The target is the glutathione-dependent formaldehyde-activating protein GFA from Pseudomonadota.

Target sequence: MPKITGRCLCGAVHYESDAEPVMVAACHCTTCQKNTGSAFSLNVVMPTGSVTIHGDSLKTYAEQADDAAEPFYRSFCTQCGSPITGQGAAYPGIMFIKAGTLDDPSWVKPDMHLWCSEKQPWLQIVDTGKQCQAGPE

Starting minibinder: GLSPREQLDRLAREVREALERITDDQEDVDRVVDAVRGVRPEEEIIRLLTRFGNKYGPDARFAAFFYIVRVTRFYEEHILPDPAMRKALQ

Predicted starting complex, target first:
């Protein structure tokens, strides 16, 4: 598995990892749509602590949903706005890299589609990834 | 509820059952299960599950993800805050 590298739009934030990805997940929920400005987020799931992130403009937003017991942390570049990572307290062993920030995303293929109940109606999923109506399971 | 010993035993059994639905290769299954049962370093168990998932494809990667979450919750709750607990369970 080649080394994983990526960066924000302006390059001020960049990251690297020698770890193998756990899996790839697309999330169709409306929160991910707002976070990315896209129809869904595409996430490379990595072990917590396996990704080294550089750059002074990295900032974290702590999202607290109305009925969630635990926050979700979303990092982004303050210079260009690119979303970079996510990590939920409900998933302590893993973190998410936004696949659009990868230097080489050509290997990325969804293993799973989360929150298909909120998927944009025009979007057709043609890959073999598991389709979940809500969270995993 | 369940004691930490009972939780660990249940987790190891569930991991074995899930991985055995994916492959008959007992060496591959035992490698993961033995690490969970032996309370190996968290990073090692994550690596073993990830390798299993990448070897056996999408269903295996889903199982790897699910059990990484379960293992890390167990470690966060029982192992990381209490070094004596790790020794007691090994």
């Amino acid at each position: 598995m080649p080394k994983i590298t990526g960066r924000c739009l302006c390059g001020a934030v960049h990251y690297e990892s020698d770890a193998e990805p756990v899996m790839v997940a697309a999330c169709h929920c409306t929160t991910c749509q707002k976070n990315t400005g896209s129809a869904f987020s595409l996430n490379v799931v990595m072990p917590t602590g396996s990704v080294t992130i550089h750059g002074d403009s990295l900032k974290t937003y702590a999202e607290q949903a109305d009925d969630a017991a635990e926050p979700f942390y979303r990092s982004f570049c303050t210079q260009c706005g690119s979303p970079i990572t996510g990590q939920g307290a409900a998933y302590p062993g893993i973190m998410f890299i936004k696949a659009g920030t990868l230097d080489d995303p050509s290997w990325v293929k969804p293993d799973m589609h989360l929150w298909c109940s909120e998927k944009q109606p025009w979007l057709q999923i043609v890959d073999t990834g598991k389709q979940c109506q809500a969270g995993p399971e | 509820g369940l004691s930490p010993r009972e939780q660990l035993d249940r987790l190891a059994r569930e991991v074995r059952e899930a991985l055995e639905r994916i492959t008959d290769d007992q060496e591959d299954v035992d490698r993961v299960v033995d690490a969970v049962r032996g309370v190996r370093p968290e990073e090692e168990i994550i690596r073993l599950l990830t390798r299993f998932g990448n070897k056996y494809g999408p269903d295996a990667r889903f199982a790897a993800f699910f059990y990484i979450v379960r293992v890390t919750r167990f470690y966060e709750e029982h192992i990381l805050p209490d070094p004596a607990m790790r020794k007691a369970l090994q």

All structures and binding effects here are computed predictions, and experiments might show something different.

The first step is T72→N. T72, on the binder's fourth helix, rests against target P92 and G93 and hydrogen bonds to the G93 backbone. Predicted affinity falls, so the starting design remains the parent sequence, the best so far and the basis for the next replacement. The variant has no reliable placement on the target; asparagine may be unable to reproduce threonine's combination of close packing and hydrogen bonding.

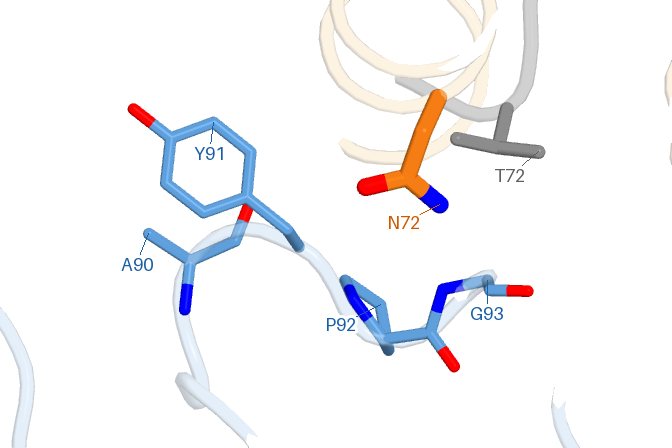
T72→N beside target A90, Y91, P92 and G93, with the old side chain gray, the new one orange and target residues blue. These views use one predicted model apiece and draw its polar contacts as dashes; the discussion ignores those that don't recur across predictions.

Step 2, I68→Y, changes a residue one turn earlier that contacts target V22. The calculation disfavors it and leaves the binding arrangement uncertain. Tyrosine's ring is probably too bulky for this space.

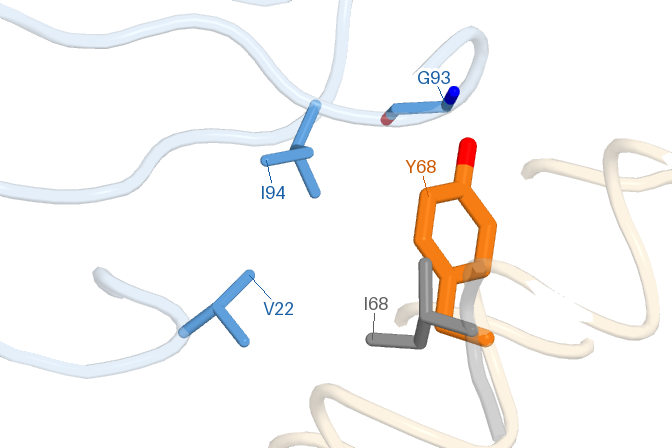
I68→Y laid onto the parent's pose, near target V22, G93 and I94.

Step 3 combines N54→Q/L80→K. N54, on helix 3, hydrogen bonds to target E20 and the P21 backbone, while L80, in a binder loop, has no persistent target contact. Predicted affinity rises, and both replacements enter the parent sequence. Q54 keeps the backbone bond and now packs against E20, while K80 also lacks a lasting contact. The longer amide may fit more comfortably, but neither replacement can be credited alone.

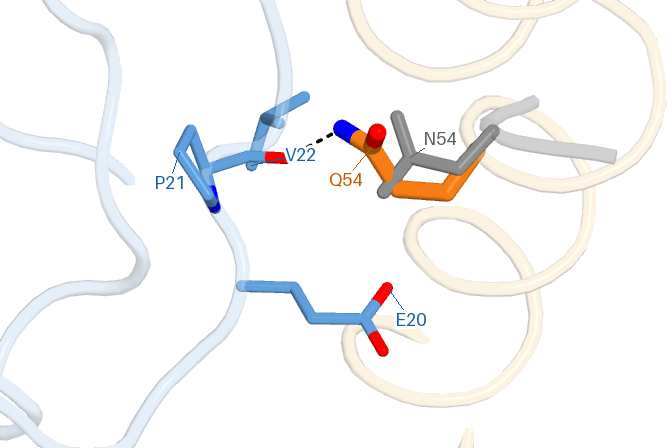
N54→Q with target E20, P21 and V22.

Step 4 is Q54→R/R61→Q. Q54 touches target E20 and P21; R61, on helix 4, lies against target M23 and D111 and forms a salt bridge with the latter. Predicted affinity is much lower, and the pair is dropped. No dependable complex emerges. Losing the salt bridge, placing a charge at position 54, or both could be responsible.

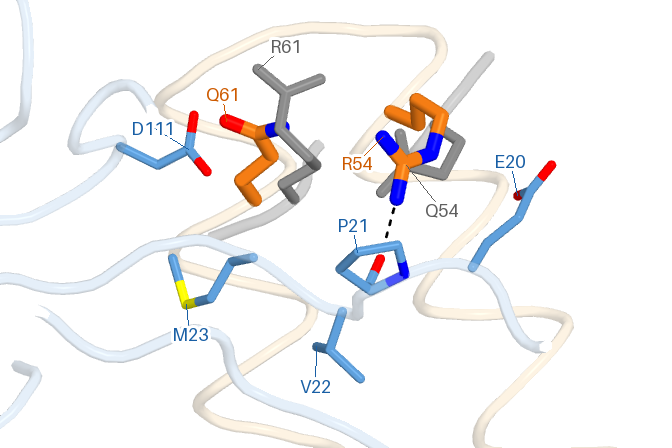
Q54→R/R61→Q with target E20, P21, V22, M23 and D111.

In step 5, R61→I/R73→Y replaces the arginine paired with target D111 and another that hydrogen bonds to the backbone of target A90. This is predicted to be very damaging. The binder's position becomes uncertain, plausibly because two polar anchors change at once.

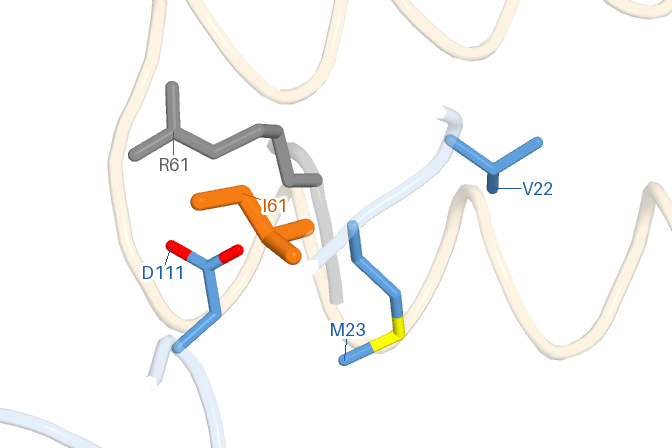
R61→I near target V22, M23 and D111.

Step 6, A64→V, enlarges a helix 4 residue that only grazes target V22. Predicted affinity decreases, so alanine stays. Valine gains no consistent target contact, and the contacts do not explain the loss.

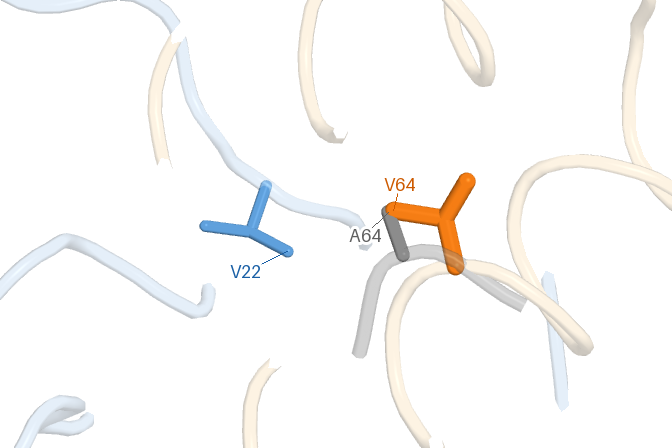
A64→V beside target V22.

Step 7 makes Q54→E, at the residue that packs against target E20 and bonds to the P21 backbone. It is strongly disfavored by the calculation, which finds no trustworthy binding mode. Glutamate is nearly glutamine's shape, but its charged side chain cannot donate a hydrogen bond and probably repels E20.

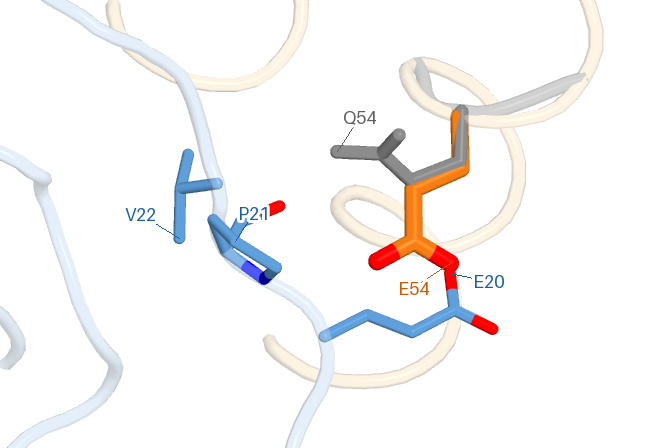
Q54→E laid onto the parent's pose, with target E20, P21 and V22.

Step 8 joins T50→F/R73→I. T50, on helix 3, sits against target E20 and V22, and R73 bonds to the backbone of target A90. Predicted affinity falls steeply, and neither is kept. The complex is poorly defined. Phenylalanine may crowd the interface, and isoleucine's side chain cannot hydrogen bond, but these effects cannot be separated.

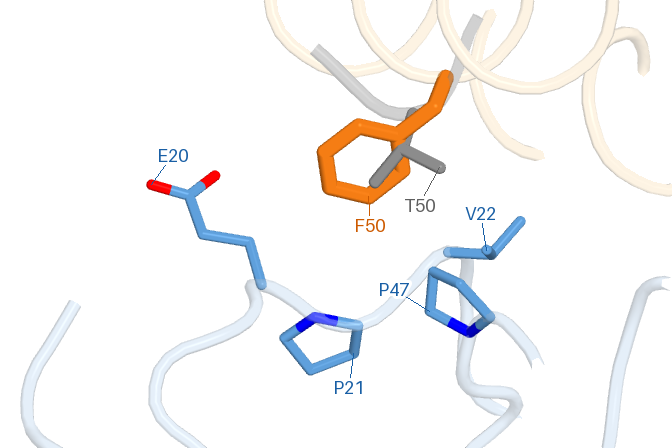
T50→F with target E20, P21, V22 and P47.

Step 9 is R51→E/R61→H. R51, on helix 3, has no sustained target contact, whereas R61 meets target M23 and D111. Predicted affinity is far lower than the parent's, with no reliable placement. Histidine, shorter and mostly uncharged, probably cannot maintain the salt bridge, although the charge reversal at position 51 may also contribute.

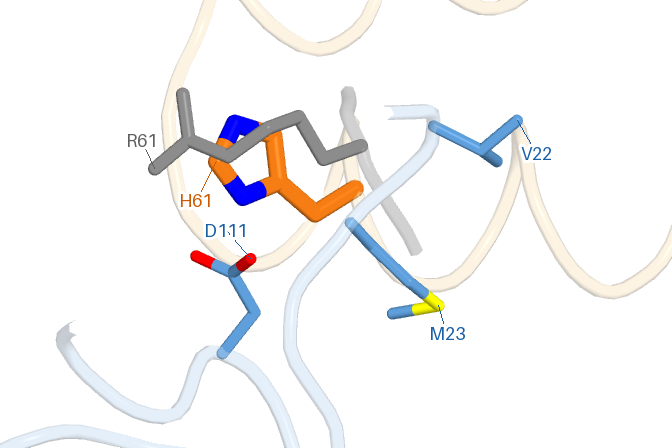
R61→H near target V22, M23 and D111.

Step 10, Q54→K, puts a positive charge on the residue touching target E20 and P21. The replacement is predicted to be highly damaging, and the binder finds no convincing pose. Attraction to E20 might have seemed promising, yet both charges now fare badly here. This suggests that the site prefers a neutral amide able to bond to the P21 backbone.

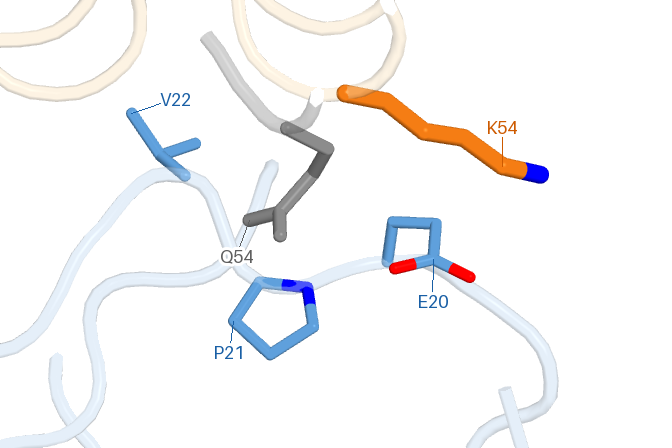
Q54→K with target E20, P21 and V22.

Step 11 makes R61→D/E76→D, altering the partner of target D111 and a helix 4 glutamate that leans on target P92. Predicted affinity decreases sharply, leaving the parent sequence unchanged. The modelled arrangement is unreliable, but repulsion between binder D61 and target D111 is a reasonable suspect. Shortening residue 76 could matter too.

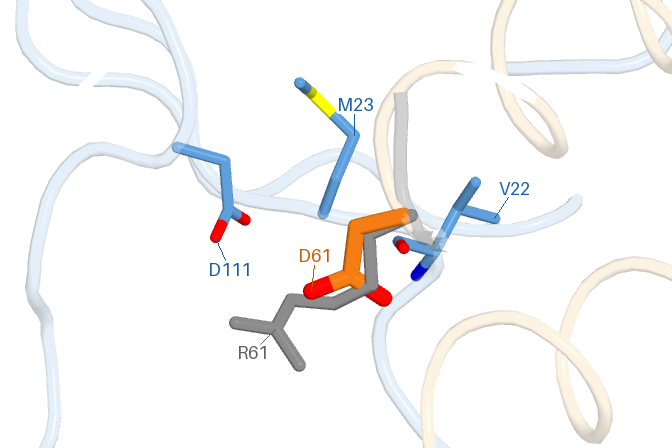
R61→D laid onto the parent's pose, near target V22, M23 and D111.

Step 12 repeats I68→Y at the contact with target V22, now in a parent carrying Q54 and K80. The calculation strongly disfavors it. Again there is no well-defined complex, consistent with too little room for tyrosine in either background.

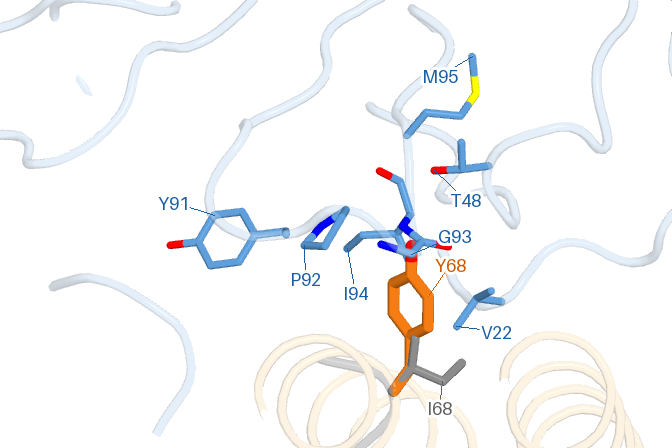
I68→Y laid onto the parent's pose, among target residues including V22, Y91, G93 and I94.

Step 13 is F65→I. This helix 4 phenylalanine lies on a hydrophobic patch formed by target M23, V45, I94, M112 and P136. Predicted affinity is lower, and F65 is retained. Isoleucine keeps M23, V45 and I94 and adds target V22, but loses M112 and P136; binder F62 also loses contact with target K130. The aromatic ring seems to span the patch better than a smaller, branched side chain.

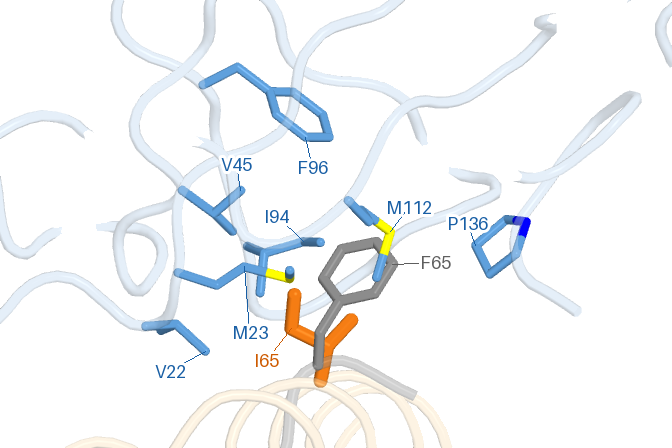
F65→I with target V22, M23, V45, I94, F96, M112 and P136.

Step 14, E76→R, reverses the charge of the residue resting on target P92. Predicted affinity increases greatly, and R76 joins the parent sequence. It forms a salt bridge with target E70 and a hydrogen bond to the backbone of target A89. Arginine's reach, positive charge and hydrogen bond donors likely suit partners that glutamate could not use.

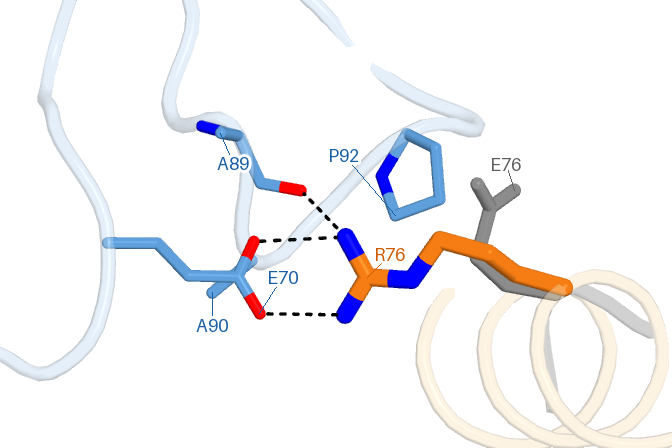
E76→R with target E70, A89, A90 and P92.

Step 15 revisits Q54→E, at the contact with target E20 and P21, with binder R76 now present. Predicted affinity falls a long way, and the pose becomes uncertain. The gain elsewhere apparently cannot compensate for exchanging this amide for an acid.

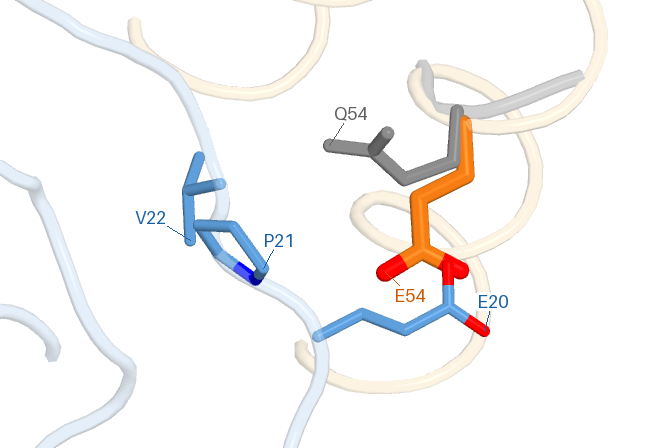
Q54→E laid onto the parent's pose, beside target E20, P21 and V22.

Step 16 is F62→I, at a helix 4 residue that touches target M112. It is favored by the calculation and carried forward. I62 keeps M112 and also packs against target D111 and K130, so the more compact side chain may settle more easily into this surface.

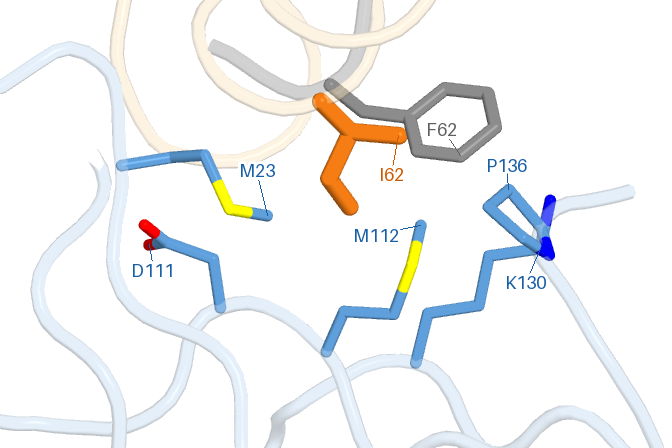
F62→I with target M23, D111, M112, K130 and P136.

The best design overall carries N54→Q/F62→I/E76→R/L80→K. Its predicted affinity is much higher than the starting design's, and its interface is modelled with confidence. Binder R76 retains its bond to the backbone of target A89, although the salt bridge to target E70 no longer appears.

Final sequence: GLSPREQLDRLAREVREALERITDDQEDVDRVVDAVRGVRPEEEIIRLLTRFGQKYGPDARIAAFFYIVRVTRFYREHIKPDPAMRKALQ

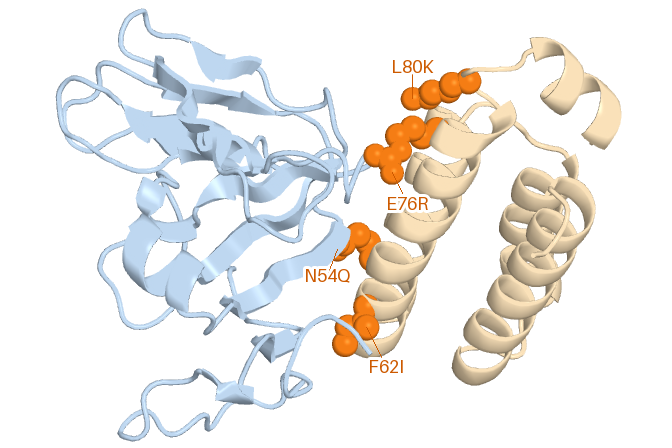
The final complex, with the target pale blue, the binder pale orange and side chains that differ from the start as orange spheres.

The predictions favor a binder that covers this target's hydrophobic strand residues and hydrogen bonds to the backbone of nearby loops. On helix 4, that means aromatic F65 over target M23, V45, I94 and P136, I68 against target V22, and I62 against target M112. On helix 3, I46 meets target P47, and T50 meets target E20 and V22. The backbone bonds come from a neutral amide at binder position 54 and from T72, R73 and R76, which reach target P21, G93, A90 and A89, respectively. Arginine at 76 gives the largest predicted gain. Binder R61, paired with target D111, also looks worth keeping, though it, T50 and R73 change only in paired replacements, so their individual importance is inferred.

The predictions argue against a charge of either sign at binder position 54, extra bulk at 64 or 68, a smaller branched residue at 65, and asparagine at 72.